We start with a nanobody and its target, a protein, or possibly one domain of it, encoded on chromosome M of Candida glabrata (Nakaseomyces) strain CBS138. Every structure and outcome here is a computed prediction, and none has been measured.

Here is the target: MLSSKLQELLPGSVGVMTFDSNNNLVLADGVAKDKVNDIPELSEVQCNAEGVAVLENGDYIVHVCKKDGNTLVVYTGK

And here is the starting nanobody: QVQLQESGGGLVQPGGSLRLSCAASGSSLDGYIVGWYRQDPGKGRELVALINSDGSTDYAGSVKGRFTISRDNAKNTVYLEMSSLKPEDTAVYYCNALNFDEDPGFDLFWGQGTQVTVSS

Predicted complex (target, then binder):
């Protein structure tokens, strides 16, 4: 159960997913539990100089952060 | 930076027990989500148990009722108590620590792994 930590760190988030440089899933919570098959595509997302990208996926805004080969993905509503 | 070291693995008979430790150095685990994962050769790492910074836990279905994850922030260590061990639990066990407090991002650190072998 990660909902309280997710809300505390990422206000308005409805899902979170983290995976490593080998696409090993580390964590999936909220709506991200249904989106783990997107990891290969998310691993290839191009991020800006700060390691961040923002995308749309259906009903969600998808925030991608890459650091040290690891990827954090946050889902928020539109 | 956090460095993680797993310990407590070994050879044990079916039905036996082991306690794994994930000891952190360099920085406190306070605020980190810590998980235990296991891996067979040639496969990805499978989540076994996870403990949040607030102490809440989650378990893989295959280990519920047999494994318990706990944290002791004073010792900067997370434990996995394994009981009723089965041959299927044989794997290299890894811990990791995940922190979302970094701006703009997060940190993820892995340990080096400890072998658990359950065999008669």
């Amino acid at each position: 159960m990660l909902s309280s930590k997710l809300q505390e760190l990422l206000p308005g988030s409805v899902g979170v997913m983290t995976f490593d440089s080998n696409n090993n899933l580390v964590l999936a919570d909220g709506v991200a539990k249904d989106k783990v098959n997107d990891i290969p595509e998310l691993s290839e997302v191009q991020c800006n100089a700060e390691g961040v990208a923002v995308l749309e996926n259906g009903d969600y805004i998808v925030h991608v952060c890459k650091k040290d080969g690891n990827t954090l993905v946050v889902y928020t509503g539109k | 930076q956090v460095q993680l070291q797993e310990s407590g693995g070994g050879l044990v008979q079916p039905g036996g027990s082991l306690r794994l430790s994930c000891a952190a150095s360099g920085s406190s685990l306070d605020g980190y989500i810590v998980g235990w994962y296991r891996q067979d050769p040639g496969k990805g790492r499978e989540l076994v148990a996870l403990i949040n910074s607030d102490g809440s836990t989650d378990y893989a279905g295959s280990v519920k009722g047999r494994f318990t994850i706990s944290r002791d922030n004073a010792k900067n260590t997370v434990y996995l108590e394994m009981s009723s061990l089965k041959p299927e639990d044989t794997a290299v066990y890894y811990c990791n620590a995940l922190n979302f407090d970094e701006d703009p991002g997060f940190d993820l650190f892995w340990g080096q792994g400890t072998q658990v072998t359950v065999s008669s």

We number each chain sequentially, without an antibody scheme. The binder leans mostly on CDR3. Its Leu98, Phe100, Phe106 and Leu108 cover a surface built largely from strands, including target Thr18, Val26, Leu27, Cys65 and Leu72, and its Asp107 forms a salt bridge with target Lys67. From the framework, Tyr37 and Arg45 hydrogen-bond to target Val26 and Asn24, respectively, while CDR2 reaches the target's N-terminus. Each round mutates the best design so far and is judged against it.

## Round 1: Asp107

With proline in place of Asp107, the predicted grip on the target is far looser. The CDR3 aspartate pairs with target Lys67, while the mutant cannot be placed with any confidence. Proline removes the charge and constrains the backbone, and either could be responsible. We keep the starting design.

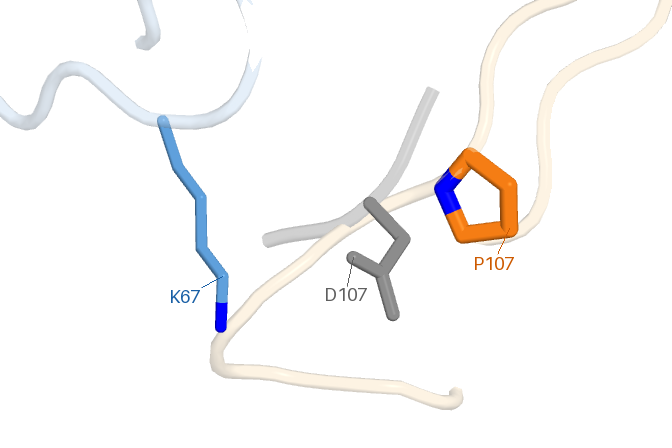
Proline (orange, the new side chain) replaces binder Asp107 (gray, the old one) beside Lys67 (blue, the target). Only one of the repeated predictions is pictured each time, with dashes for its possible hydrogen bonds; some don't hold up in repeat predictions, and the text doesn't count them.

## Round 2: Leu108

Methionine in place of Leu108 is predicted to enhance affinity. Like leucine, it rests against target Val26 and Asn70, but it also reaches target Asp20 and makes a backbone hydrogen bond to Asn70. Nearby, binder Asn96 picks up target Val26, and target Thr18 passes from binder Phe106 to Phe100. A flexible, unbranched side chain may let CDR3 settle more closely. We carry Met108 forward.

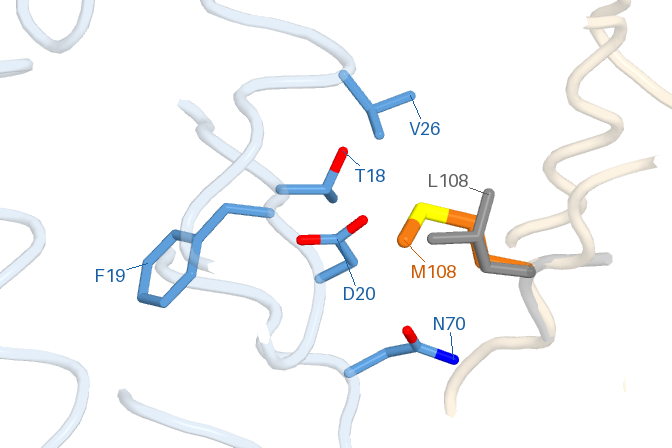
Methionine replaces binder Leu108, with target Thr18, Phe19, Asp20, Val26 and Asn70.

## Round 3: Ser56 and Leu98

With lysine in place of Ser56 and asparagine in place of Leu98, computed binding comes out far weaker. Beforehand, Ser56 in CDR2 only grazes target Met1, while Leu98 lies against target Thr18 and Leu27. Afterward, there is no reliable pose to inspect. A polar amide in that greasy contact is a plausible cause, but we cannot separate the mutations, and we drop both.

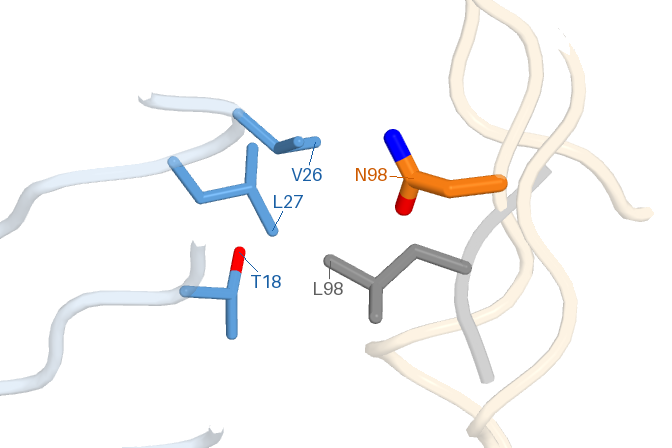
Asparagine replaces binder Leu98, with target Thr18, Val26 and Leu27.

## Round 4: Asp58 and Leu98

Tyrosine in place of Asp58, with isoleucine in place of Leu98, probably gives a far worse binder, according to the prediction. In CDR2, the aspartate's contact with target Met1 dwindles to a brush from tyrosine. Isoleucine keeps target Thr18 but loses Leu27. Its earlier branching may fit poorly, though either mutation could contribute. Neither stays.

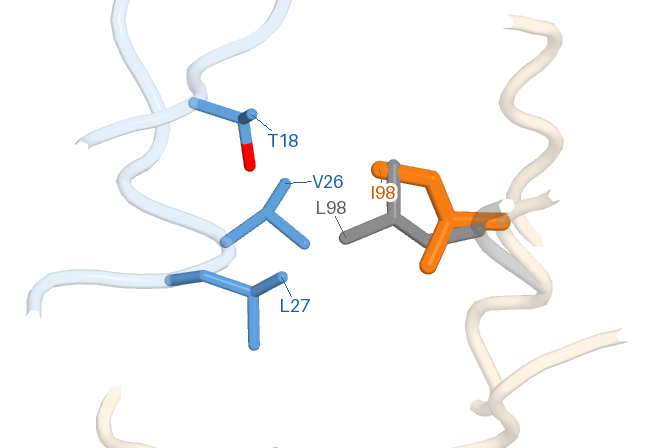
Isoleucine replaces binder Leu98, with target Thr18, Val26 and Leu27.

## Round 5: Ser53 and Phe100

Glutamate in place of Ser53 and isoleucine in place of Phe100 make the design superior in predicted binding. In CDR2, a hydrogen bond to target Lys5 becomes a salt bridge. In CDR3, phenylalanine touches target Leu6, Leu9, Thr18, Leu27 and Leu72, whereas the smaller isoleucine meets Leu10 and Leu72. Binder Arg45 also regains its backbone hydrogen bond to target Asn24. The benefit could come from charge pairing, an easier hydrophobic fit, or both. Both mutations go forward.

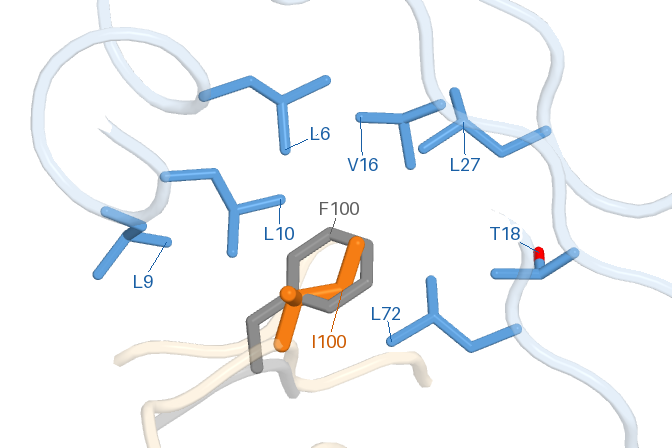
Isoleucine replaces binder Phe100 among target residues including Leu6, Leu9, Leu10, Leu27 and Leu72.

## Round 6: Asp58 and Asp107

Now take isoleucine in place of Asp58 and tyrosine in place of Asp107: the modelled grip is looser than before. Position 58 has no lasting contact either way. Tyrosine only skims target Lys67, so that salt bridge goes, as does the one from binder Glu53 to target Lys5. Those losses may explain the result, though neither mutation is tested alone. We discard the pair.

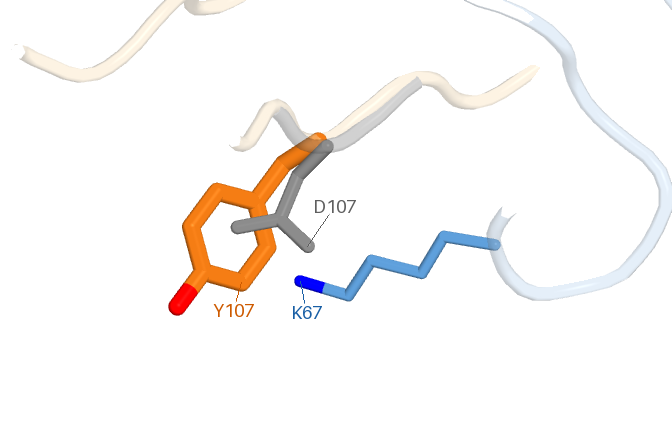
Tyrosine replaces binder Asp107 beside target Lys67.

## Round 7: Asn52

Aspartate in place of Asn52 is classed as neutral for predicted affinity. By now this CDR2 asparagine has no steady partner, and aspartate scarcely reaches target Lys5, while binder Ser56 gains contact with target Met1. The opposite charges apparently meet too loosely to matter. Asn52 stays.

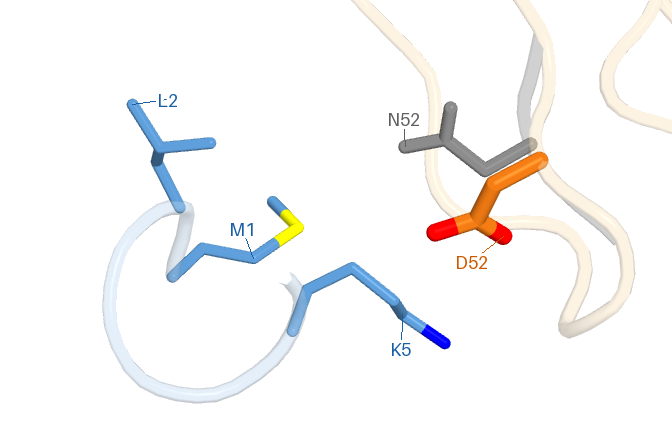
Aspartate replaces binder Asn52, with target Met1, Leu2 and Lys5.

## Round 8: Phe106

With tyrosine in place of Phe106, predicted binding comes out far weaker. The CDR3 phenylalanine nestles against target Cys65, Lys67, Asn70, Thr71 and Leu72. Tyrosine keeps these and hydrogen-bonds to the target backbone at Cys65, Lys66, Lys67 and Asn70. Elsewhere, binder Glu102 gains target Leu9, but binder Leu98 loses target Thr18, and binder Arg45 loses its hydrogen bond to target Asn24.

Why don't the new bonds help? Burying a hydroxyl means stripping away its water, and making room for it may disturb the rest of the interface. We keep phenylalanine.

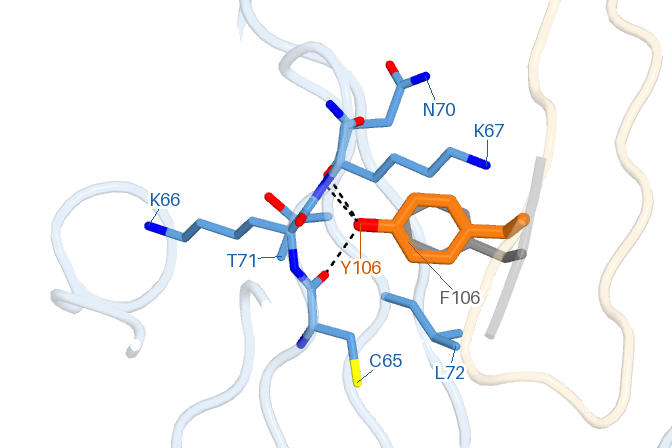
Tyrosine replaces binder Phe106, with target Cys65 to Lys67 and Asn70 to Leu72.

## Round 9: Phe106

Glutamine in place of Phe106 is modelled as probably a worse binder. It hydrogen-bonds to the backbone of target Cys65 and Asn70, and binder Glu102 again meets target Leu9, but the ring's packing against target Cys65 and Lys67 is gone. As with tyrosine, polar bonds seem a poor trade for a snug nonpolar ring. Phe106 remains.

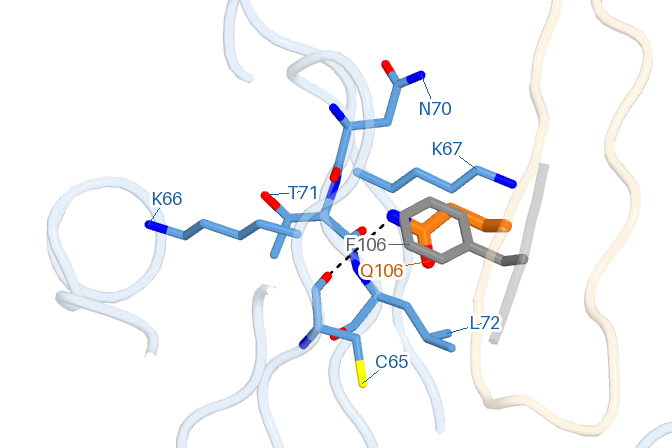
Glutamine replaces binder Phe106, with target Cys65 to Lys67 and Asn70 to Leu72.

## Round 10: Asp107

In terms of expected binding, leucine in place of Asp107 makes the design inferior to the best design so far. The salt bridge to target Lys67 gives way to a glancing contact. This single mutation suggests that the charge pair contributes something hydrophobic bulk here cannot replace. We keep aspartate.

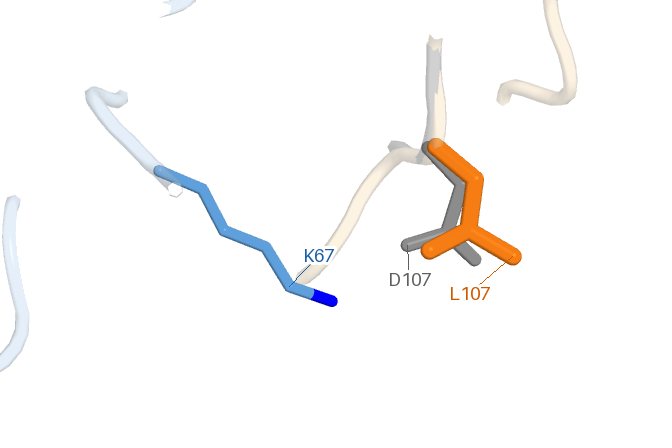
Leucine replaces binder Asp107 beside target Lys67.

## Round 11: Met108

Put lysine in place of Met108, and the computed grip is far looser. Methionine lies across target Asp20, Val26 and Asn70, while the lysine variant finds no convincing pose. You might expect lysine to pair with that aspartate, but a charge may be too costly so close to the valine. Without a pose, that remains a guess. Methionine stays.

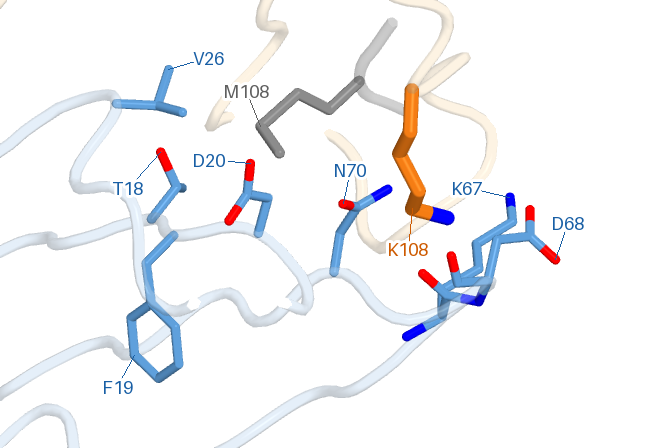
Lysine replaces binder Met108, with the variant laid onto the earlier design's pose near target residues including Asp20, Val26 and Asn70.

## Round 12: Pro104

Phenylalanine in place of Pro104 counts as affinity-enhancing in the prediction. The CDR3 proline hardly reaches target Cys65, whereas phenylalanine settles against target Leu10, His63, Cys65 and Val74. The large ring appears to fill a mostly hydrophobic patch that proline leaves open, and the loop may also benefit from a freer backbone. We carry Phe104 forward.

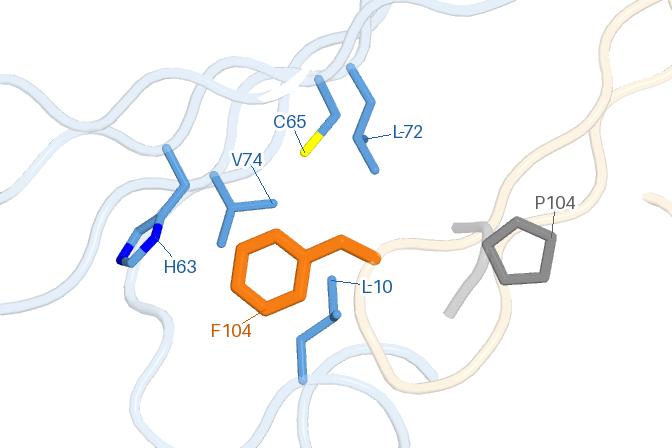
Phenylalanine replaces binder Pro104, with the old binder laid onto the new pose beside target Leu10, His63, Cys65, Leu72 and Val74.

## Round 13: Glu102 and Asp107

With leucine in place of Glu102 and serine in place of Asp107, modelled binding comes out about equal to the best design so far. Leucine turns a faint CDR3 contact with target Leu9 into proper packing, while serine gives up the salt bridge to target Lys67. A gain may be cancelling a loss, or small serine may simply be tolerated. We adopt neither.

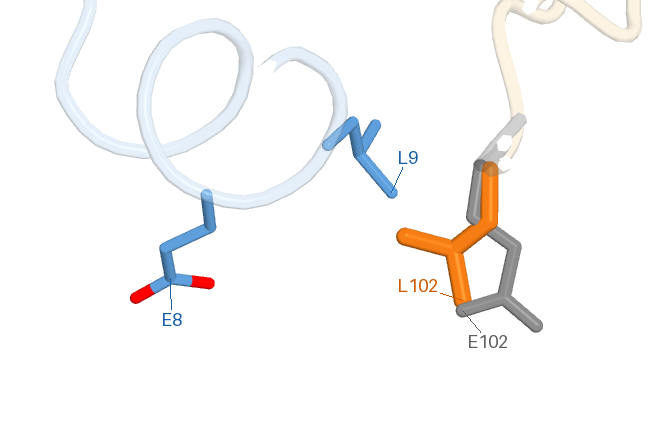
Leucine replaces binder Glu102 beside target Glu8 and Leu9.

## Round 14: Asn96

Methionine in place of Asn96 probably makes a worse binder, the prediction says. Asparagine, at the base of CDR3, sits against target Val26, which methionine only brushes. Binder Glu53, Asp54 and Asn99 gain hydrogen bonds around target Ser4 and Lys5, but binder Arg45 lets go of target Asn24, and binder Leu98 of target Thr18. The longer side chain may tip the binder away from the strands. Asn96 stays.

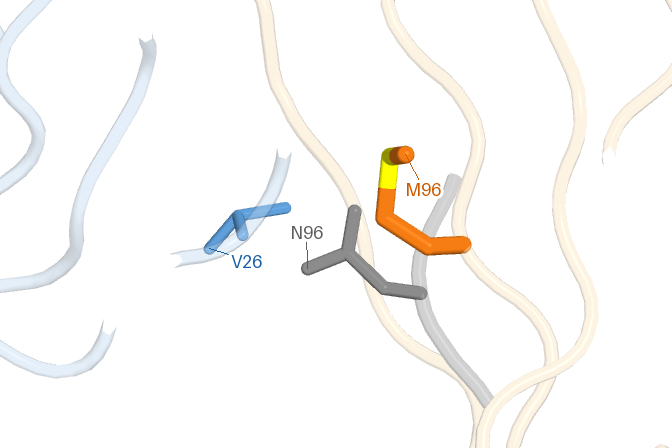
Methionine replaces binder Asn96 beside target Val26.

## Round 15: Glu53

Aspartate in place of Glu53 leaves predicted binding on par with the best design so far. In that design's current pose, the CDR2 glutamate simply rests against target Lys5, whereas aspartate forms a salt bridge with it. Both offer a negative charge, and the exact pairing seems to matter little. We keep glutamate.

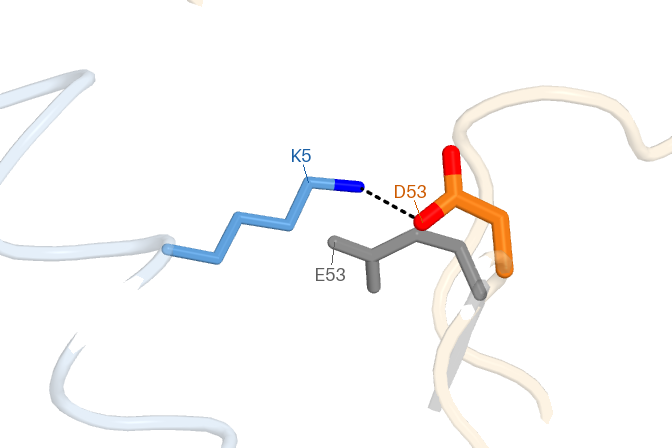
Aspartate replaces binder Glu53 beside target Lys5.

## Round 16: Leu29

With isoleucine in place of Leu29, the expected grip is no tighter or looser than before. Neither side chain at this CDR1 position holds a steady contact with the target, which presumably explains the indifference. Leucine stays.

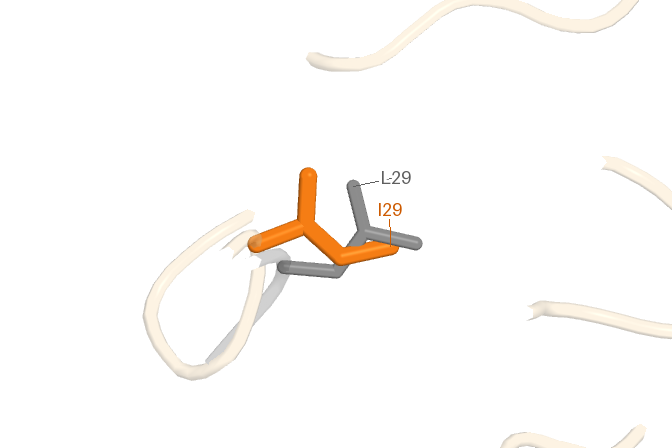
Isoleucine replaces binder Leu29, with no target residue close enough to draw.

## Round 17: Leu98

Phenylalanine in place of Leu98 is predicted to reduce affinity sharply. Both residues touch target Thr18 and Leu27, and binder Phe106 even gains target Lys66, so the contacts do not explain the drop. The ring may be the wrong shape, and a strict preference for leucine would also fit the earlier paired mutations here. We keep Leu98.

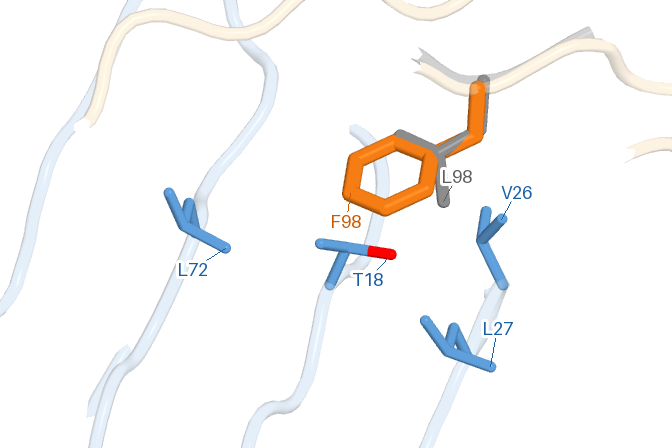
Phenylalanine replaces binder Leu98, with target Thr18, Val26, Leu27 and Leu72.

## What this target wants

The best design overall carries Glu53, Ile100, Phe104 and Met108. It is predicted to bind far better than the start, with a confidently modelled interface.

Here is its sequence: QVQLQESGGGLVQPGGSLRLSCAASGSSLDGYIVGWYRQDPGKGRELVALINEDGSTDYAGSVKGRFTISRDNAKNTVYLEMSSLKPEDTAVYYCNALNIDEDFGFDMFWGQGTQVTVSS

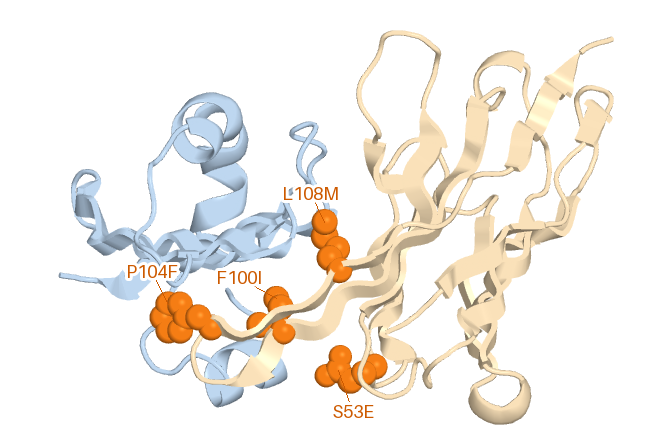
The whole final complex shows the target in pale blue, the binder in pale orange, and side chains that differ from the start as orange spheres.

The predictions favor a hydrophobic CDR3 shaped to the target's strands. That means leucine at binder position 98 against target Thr18 and Leu27, phenylalanine at 104 against target Leu10, His63, Cys65 and Val74, phenylalanine at 106 beside target Cys65 and Leu72, and methionine at 108 over target Asp20, Val26 and Asn70. Binder Ile100, which ends up against target Leu6, is supported only together with Glu53.

Around this core, they favor keeping binder Tyr37, Asn96 and Trp110 on target Val26, and binder Arg45 on target Asn24. Acidic residues suit the target's lysines: aspartate at binder position 107 for Lys67, and either acid at 53 for Lys5.

They argue against polar groups at binder position 106, lysine at 108, proline or bulky uncharged residues at 107, methionine at 96, and replacing Leu98. On this target, the predictions reward filling an open hydrophobic patch, while extra hydrogen bonds do not make up for disturbed packing.